# Mutating a nanobody against an Aeromonas phage tail terminator protein

The target, a phage tail terminator family protein from Aeromonas: MLEAAIIKIIKTSLNIDAYLGMVPEKAKRPALAMLTLNTTCRGSIERTETQRRDVIITFKVHANSTMEAKQIQAKLTRLFGDNFFDQDGIDYRYEMITTVVGANDTFAGTDYTASVDVHFNITETPLQ

The starting nanobody, numbered sequentially along the chain: EVQLVESGGGLVQAGGSLRLSCVASGINFSSVVMAWYRQPPGNERDWVATILDEWTTYADSVKGRFTVSRDNAKNTLYLQMNSLEPEDTATYYCWDLNRGIWGQGTLVTVSS

The two are predicted to dock like this:
């Protein structure tokens, strides 16, 4: 699963847990919420030796302070800014070309939320 | 061809120090996420430390005792290990996270 490979990259690189959709209330901070905004498939699903996908994922930073949130945002931008990853998942090898396409800050009351939008150009090859 | 070669392992007394090296070829070290893992005898590989640019992060079990660093001119990753304990006995592996490539490992044995 593509998202599991991305969660592992983040955990290994930054020692931060990432969660699909939203960070659970009881989860240790800092943590990331991953929201898939857009997916475009290229090639035939039915034929499936290799598939190409374009995926945009927003990473929302949930941190213990504004400074920590900005530091994590900067680390995510460096990690995924013009980078390449070749990862084995359970059923697929994922070759990823990554580009940061947006980074935003949001304040709601006293809450600071930082985010990074990443474009993943994915080649999926079945492991077998 | 990308290759990672670890060195610097050996036998050391508890409380001692070692520095491990990992020499990389075929990659641009300055744009790569590099990590150290270790595999204690009869156990799975455990994450130890990661470096990206100037940013480092460590497993709780080694924080304050181990320091990861790199020399981009030599394409070399280092792990300085201080205050070693018998629980640190393991084969230590260099990991290129970007390419999913492991080195061959270097054995560290810490005796009582």
């Amino acid at each position: 699963m593509l998202e599991a490979a991305i969660i592992k990259i983040i955990k290994t690189s930054l020692n931060i847990d990432a969660y699909l959709g939203m960070v659970p209330e009881k989860a240790k901070r800092p943590a990331l919420a991953m929201l898939t905004l857009n997916t475009t498939c290229r090639g035939s699903i039915e034929r499936t030796e290799t598939q190409r996908r374009d995926v945009i994922i927003t990473f929302k930073v949930h941190a213990n302070s504004t400074m920590e949130a900005k530091q994590i945002q900067a680390k995510l931008t460096r990690l995924f800014g013009d980078n390449f990853f070749d990862q084995d998942g359970i059923d697929y090898r994922y070759e990823m070309i990554t580009t940061v396409v947006g980074a935003n800050d949001t304040f709601a009351g006293t809450d600071y939320t930082a985010s990074v939008d990443v474009h993943f150009n994915i080649t999926e090859t079945p492991l077998q | 061809e990308v290759q990672l070669v670890e060195s610097g392992g050996g036998l050391v007394q508890a409380g001692g120090s070692l520095r491990l090296s990992c020499v990389a070829s075929g990659i641009n070290f300055s744009s790569v996420v590099m990590a150290w893992y270790r595999q204690p005898p009869g156990n799975e590989r455990d994450w130890v430390a990661t470096i990206l640019d100037e940013w480092t992060t460590y497993a709780d079990s080694v924080k304050g005792r181990f320091t990861v660093s790199r020399d981009n001119a030599k394409n070399t990753l280092y792990l300085q290990m201080n205050s070693l304990e018998p629980e640190d006995t393991a084969t230590y592996y260099c990991w290129d996270l970007n390419r999913g490539i492991w080195g061959q490992g270097t054995l560290v044995t810490v005796s009582s």

All structures and binding effects here are computed estimates that only experiments could confirm.

## Trial 1: N28D/S31N

The N28D/S31N variant is predicted to perform on par with the starting design, which remains the template. In CDR1, position 28 makes no lasting contact as either residue. S31 only brushes the target's R78 and N83, whereas N31 hydrogen bonds to R78 and, through its backbone, to N83. That gain may be offset in CDR2, where T50 and T57 lose their packing against the target's T12 and L14, respectively.

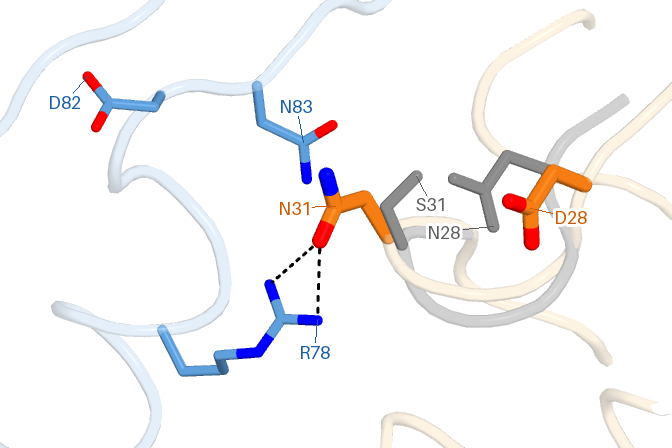
S31N and N28D with target residues R78, D82 and N83, showing old side chains in gray, new ones in orange and the target's in blue. Here and below, any dashes link polar atoms that lie close in one sampled model; the text goes by what most predictions agree on, which may be fewer bonds.

## Trial 2: L52V/L97V

The L52V/L97V form is expected to grip the target less tightly than the template. L52 in CDR2 rests against the target's R78 and L79, while the shorter valine merely grazes S13. In CDR3, L97 touches the target's I9, T12 and F85 and makes a backbone hydrogen bond to Q87; V97 keeps only F85. Lost hydrophobic contact is a plausible cause, though either mutation could be responsible.

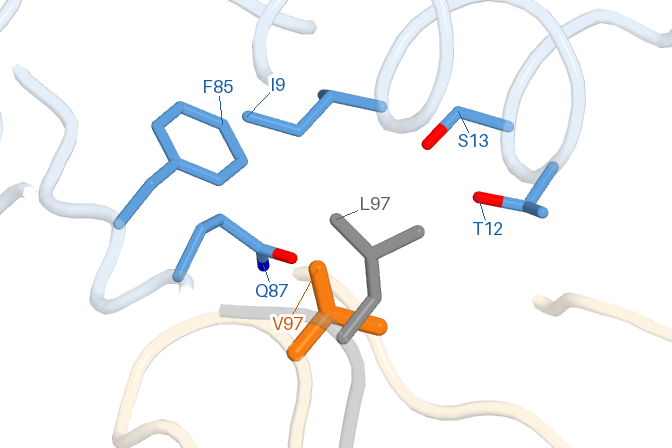
L97V with target residues I9, T12, S13, F85 and Q87.

## Trial 3: T50K/L52Y

According to the prediction, T50K/L52Y binds far worse than the template. The variant has no reliable docked position, so only the old contacts can guide us. T50 in CDR2 sits against the target's T12 and S13 and hydrogen bonds to the T12 backbone. A long, charged lysine there and a bulky tyrosine at 52 may not fit so close to the target's helices.

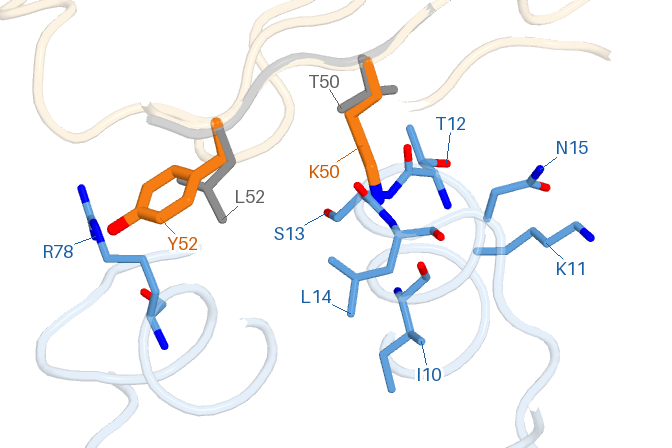
L52Y and T50K laid onto the template's pose, with target residues including T12, S13 and R78.

## Trial 4: L52I/N98E

Next comes L52I/N98E, and the computed outcome is a steep decline in binding, with no trustworthy pose. The template's N98, in CDR3, is closely tied to a target strand. Its side chain hydrogen bonds to N83 and the F84 backbone and lies against F85, while its own backbone pairs with that of D86. Glutamate is longer and cannot donate hydrogen bonds as the amide does. Isoleucine's different branching at 52 may also hurt.

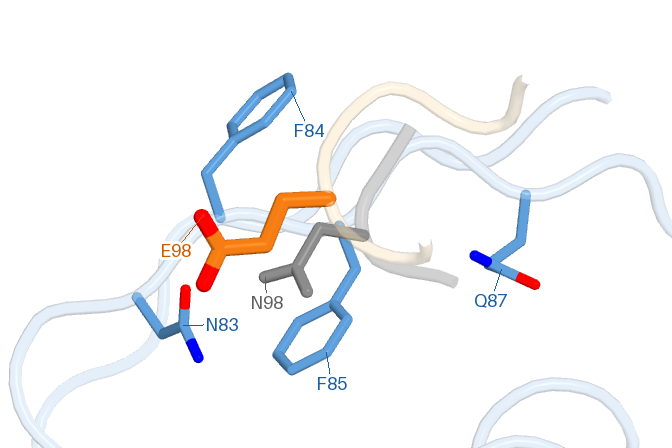
N98E laid onto the template's pose, with target residues N83, F84, F85 and Q87.

## Trial 5: W55Y/W95N

With W55Y/W95N, the binder is predicted to bind about as strongly as the template, which stays in place. W55 in CDR2 lies against the target's A74, K75 and R78, and tyrosine keeps the latter two. A smaller ring seems sufficient to cover the carbon-rich stems of those side chains. W95 in CDR3 only skims the target's T12, so N95 gives up little by making no stable contact.

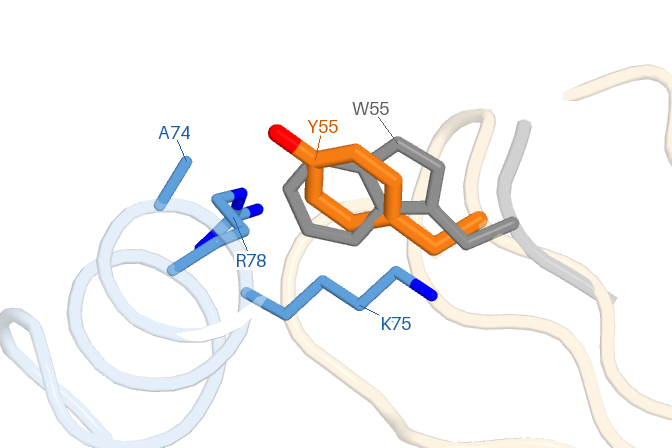
W55Y with target residues A74, K75 and R78.

## Trial 6: S31N/N98P

The S31N/N98P variant performs much worse than the template in the prediction and cannot be placed reliably. S31N was tolerated in trial 1, which points toward N98P. Proline has no polar side chain to offer the target's N83 or F84 backbone, and its ring constrains the loop.

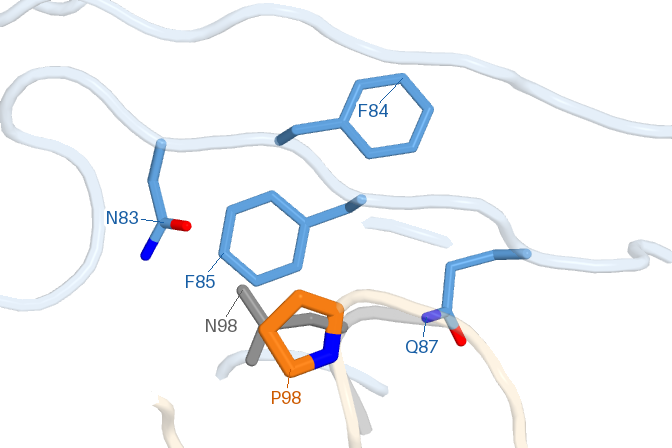
N98P with target residues N83, F84, F85 and Q87.

## Trial 7: T50I/L52V

The T50I/L52V form has a far weaker predicted grip than the template, and its placement is uncertain. Isoleucine removes the hydroxyl that T50 offers to the target's T12 backbone, while valine shortens the reach toward R78 and L79. L52V still allowed a pose in trial 2, so T50I may add damage of its own.

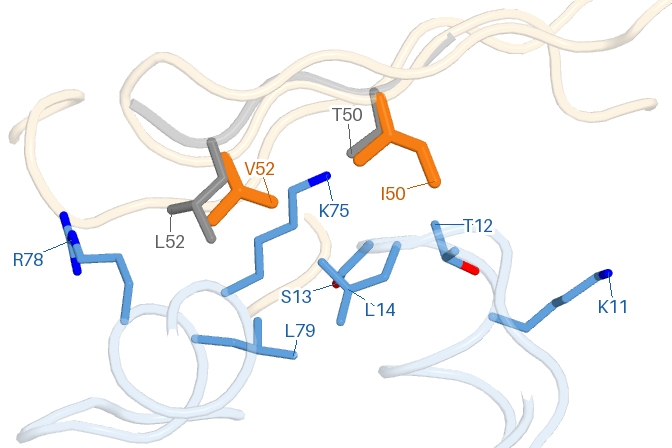
T50I and L52V laid onto the template's pose, with target residues including T12, S13, R78 and L79.

## Trial 8: Y58E/N98T

According to the prediction, Y58E/N98T binds much more poorly than the template, with no dependable pose. Y58 in CDR2 has only a glancing contact with the target's N15, so N98T is the likelier cause. Threonine is small and polar, but its hydroxyl probably cannot reproduce the amide's bonds to the target strand.

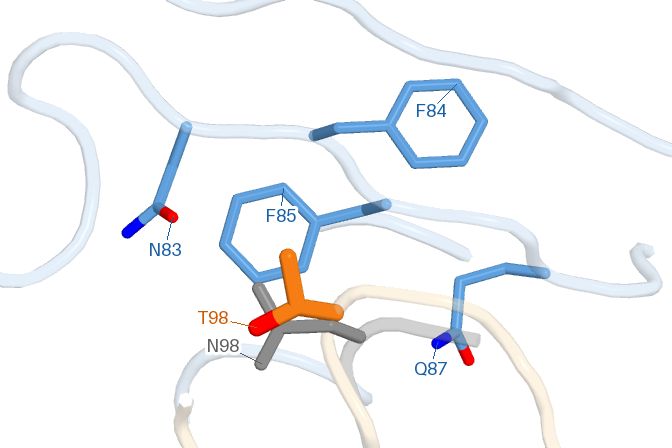
N98T with target residues N83, F84, F85 and Q87.

## Trial 9: S31E/N98W

The binder now receives S31E/N98W, and the modelled result is a large drop in binding. Glutamate at 31 could in principle pair with the target's R78, but there is no credible pose to show it. Tryptophan at 98 puts a large ring where a compact amide met the target's N83 and F84, and may crowd the strand.

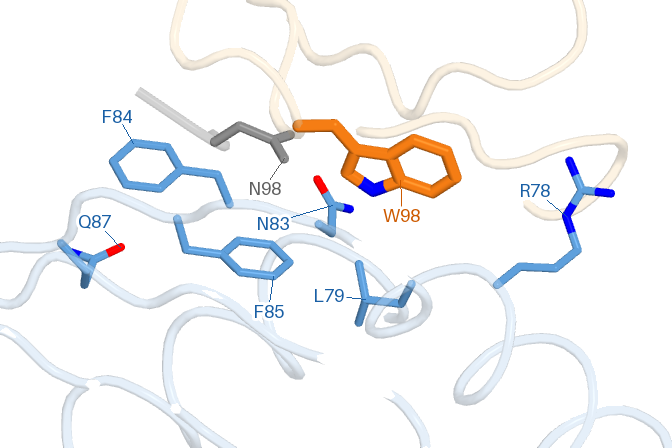
N98W with target residues R78, L79, N83, F84, F85 and Q87.

## Trial 10: W55E/N98Y

Given W55E/N98Y, the binder is expected to bind far less strongly than the template, and it finds no convincing pose. Glutamate at 55 complements the charges of the target's K75 and R78, but gives up the flat surface that tryptophan and tyrosine both provide. Tyrosine at 98 also removes the amide, so the two effects cannot be separated.

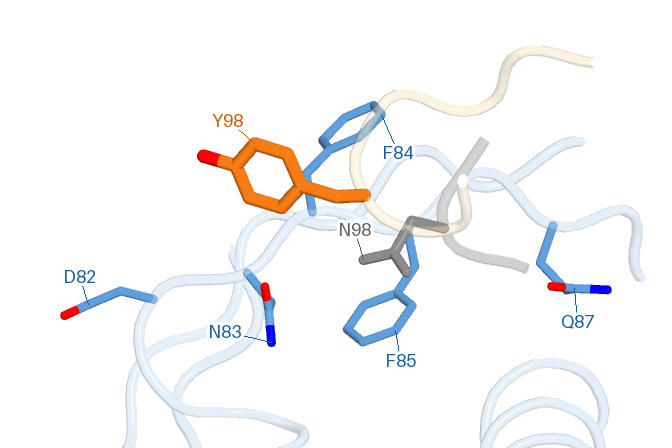
N98Y with target residues D82, N83, F84, F85 and Q87.

## Trial 11: L97V/G100N

The L97V/G100N variant is predicted to outperform the template and becomes the new one. V97 loses leucine's packing but keeps the backbone hydrogen bond to the target's Q87. N100, also in CDR3, lightly touches the target's D86 and Q87 as glycine did, and now D88 too.

The firmer gains are elsewhere: the binder's V32 meets the target's N83, and W95 settles against K8 and T12. The interface may have shifted favorably. Since L97V is tolerated here, L52V looks the more likely source of the decline in trial 2.

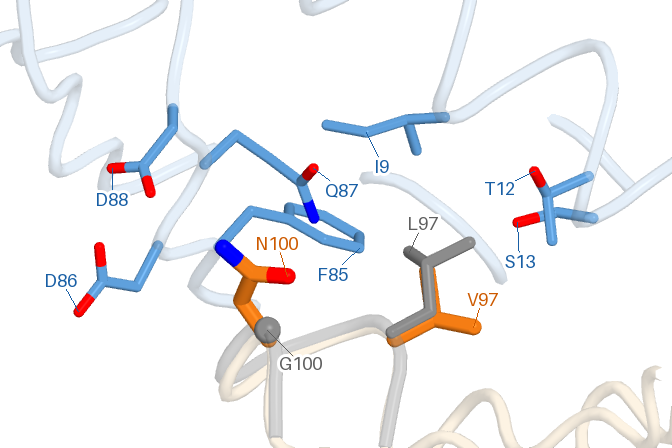
L97V and G100N with target residues including T12, F85, D86, Q87 and D88.

## Trial 12: F29I/Y58Q

The F29I/Y58Q form is computed to grip the target more tightly than the template and is carried forward. Position 29 in CDR1 has no persistent contact before or after, and Q58 grazes the target's N15 just as tyrosine did. The binder's V32 even loses its contact with the target's N83. The contacts do not explain this improvement.

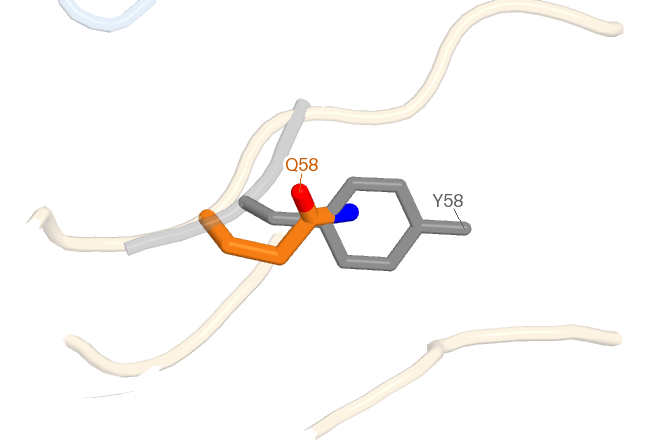
Y58Q, with no target residue close enough to be drawn.

## Trial 13: R99S/N100T

According to the prediction, R99S/N100T binds far worse than the template and has no reliable pose. Both original CDR3 residues touch the target only lightly, R99 at D86 and N100 at D86 through D88, so direct contacts hardly account for the drop. Removing a positive charge near the target's aspartates could matter, as could reshaping the loop beside N98.

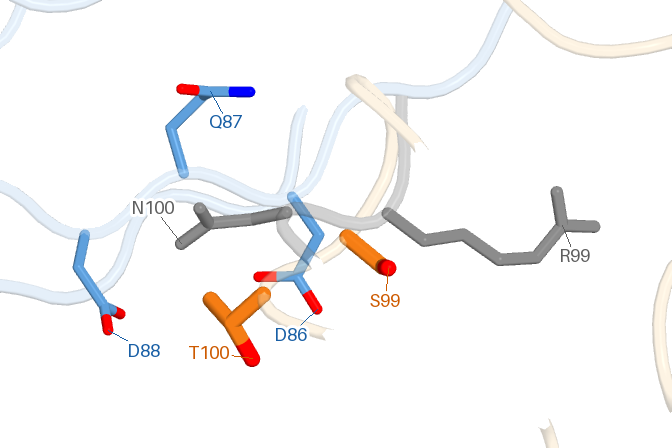
N100T and R99S with target residues D86, Q87 and D88.

## Trial 14: V33T/N98P

The next change is V33T/N98P, and predicted binding falls sharply. T33 in CDR1 rests on the target's S13 as valine did. P98 keeps the contact with the target's F85 and the backbone pairing with D86, but loses the hydrogen bonds to N83 and F84. New bonds from the binder's S31 and N100 to the target's R78 and D86 do not rescue it. This suggests that the N98 amide matters beyond the backbone pairing.

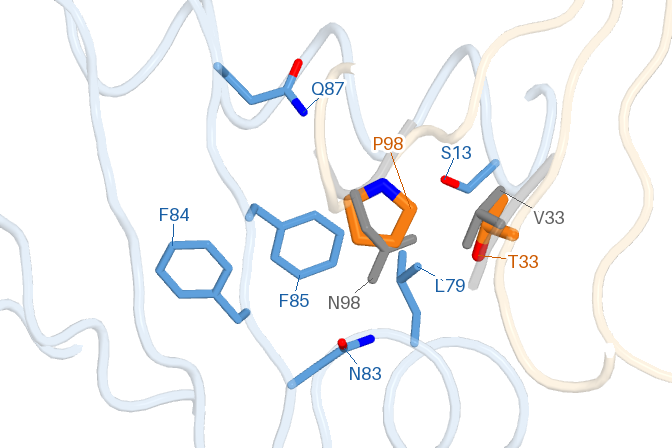
N98P and V33T with target residues including S13, N83, F84 and F85.

## Trial 15: L52I/N98R

With L52I/N98R, the binder is modelled to bind much less strongly than the template, with no settled pose. Arginine is a good hydrogen bond donor, but it is probably too long to meet the target strand where asparagine does. Isoleucine may again be a poor match for the target's R78 and L79, although neither mutation is tested alone.

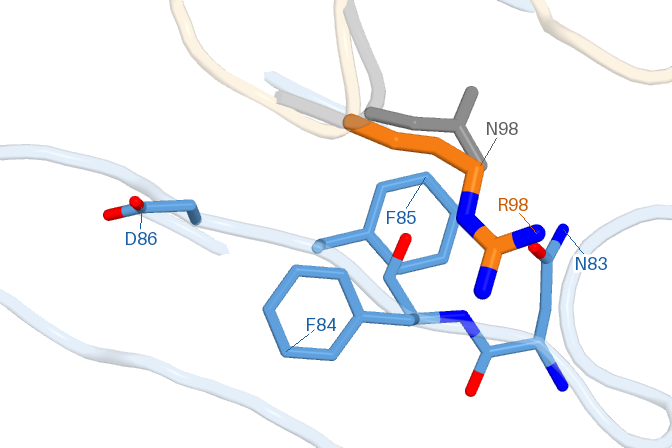
N98R laid onto the template's pose, with target residues N83, F84, F85 and D86.

## Trial 16: T50S/N98K

The T50S/N98K variant is expected to perform far below the template, and its position on the target is unresolved. Serine keeps the hydroxyl of T50 and drops only a methyl group near the target's S13. Lysine at 98 is the more drastic change, replacing a short amide with a flexible, charged chain, and is the likelier cause.

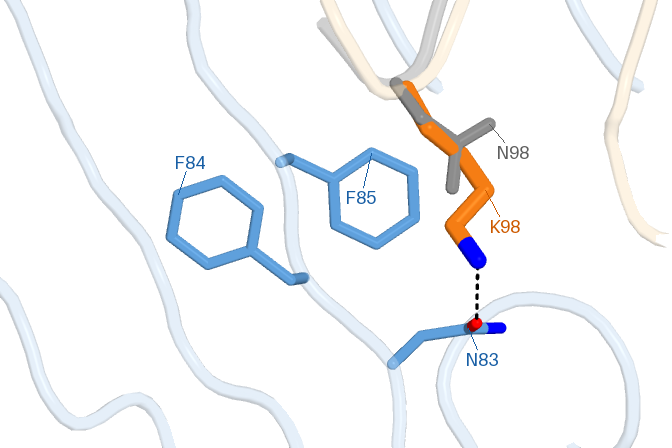
N98K with target residues N83, F84 and F85.

## Trial 17: S31N/V97R

The S31N/V97R form has a tighter predicted grip than the template and takes its place. V97 offered only a backbone bond to the target's Q87. Arginine hydrogen bonds to T12, Q87 and the D86 backbone, bridging a target helix and the strand. N31 makes a backbone hydrogen bond to the target's R78, where S31 had no lasting contact.

The binder's V32 and N98 also gain packing against the target's F84, and N100 against D86, while Y37 and T50 lose their hydrogen bonds to T12 and T57 leaves N15. S31N brought no gain in trial 1, so arginine's reach is an appealing explanation, though it is not isolated.

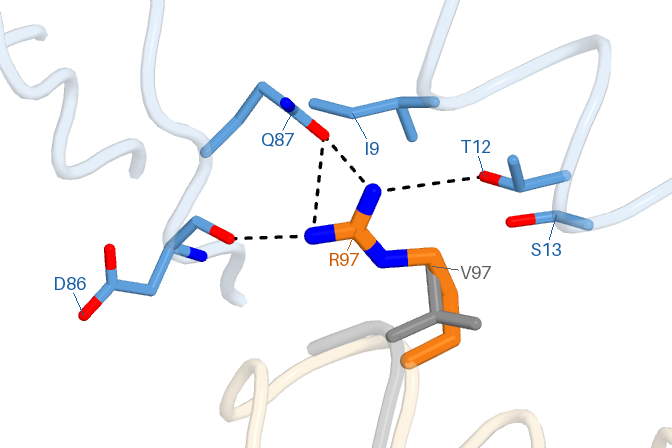
V97R with target residues I9, T12, S13, D86 and Q87.

## Trial 18: V32I/N98Y

According to the prediction, V32I/N98Y binds much worse than the template. In CDR1, I32 loses valine's contact with the target's F84. Y98 still touches F84 but gives up the F85 contact and all of asparagine's hydrogen bonds to the strand. Gains elsewhere, including a restored bond from T50 to the target's T12 backbone, do not compensate. Ring packing appears to be a poor substitute for the amide.

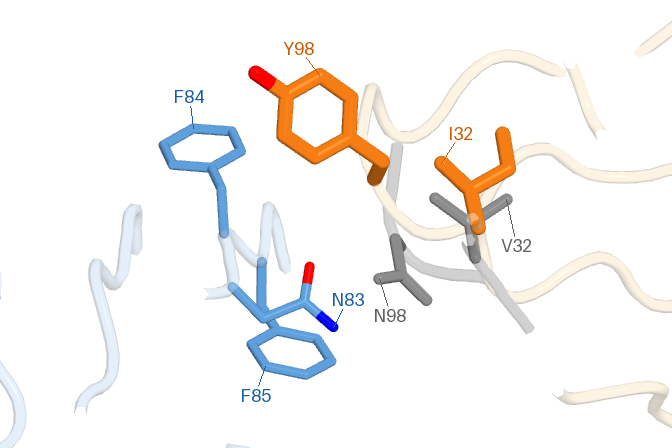
N98Y and V32I with target residues N83, F84 and F85.

## What this target wants from a binder

The best design comes from trial 17 and carries F29I/S31N/Y58Q/L97R/G100N. It is predicted to bind far better than the start, with a confidently modelled interface.

Its sequence: EVQLVESGGGLVQAGGSLRLSCVASGINISNVVMAWYRQPPGNERDWVATILDEWTTQADSVKGRFTVSRDNAKNTLYLQMNSLEPEDTATYYCWDRNRNIWGQGTLVTVSS

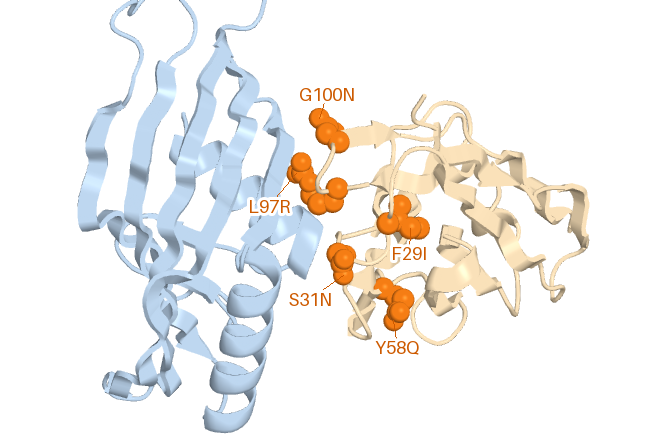
The whole final complex, with the target in pale blue, the binder in pale orange and the side chains that differ from the start as orange spheres.

Above all, the predictions favor a CDR3 that hydrogen bonds along the target strand from N83 to Q87. Asparagine at binder position 98 is central: every replacement, whether charged, aromatic, threonine or proline, comes with a large predicted loss, though always alongside a second mutation. Position 97 is more permissive, with a long hydrogen bond donor, arginine, linking the strand to the target's T12 in the best design. R99 and N100 sit against the target's F84 and D86, and replacing them together is disfavored.

On the target's helices, the predictions favor leucine at binder position 52 against R78 and L79, and an aromatic ring at 55 over K75 and R78. The binder's D53 forms a salt bridge with R78, though no trial tests it. The compact T50 and V33 cover the target's S13, V32 meets F84, and the framework's W47 rests on N15.

The changes to avoid, on these paired results, are losing the amide at 98, putting a beta-branched or bulky residue at 52, and enlarging position 50. The predictions leave more room at 28, 29, 31 and 58, where the binder's side chains contribute little direct contact.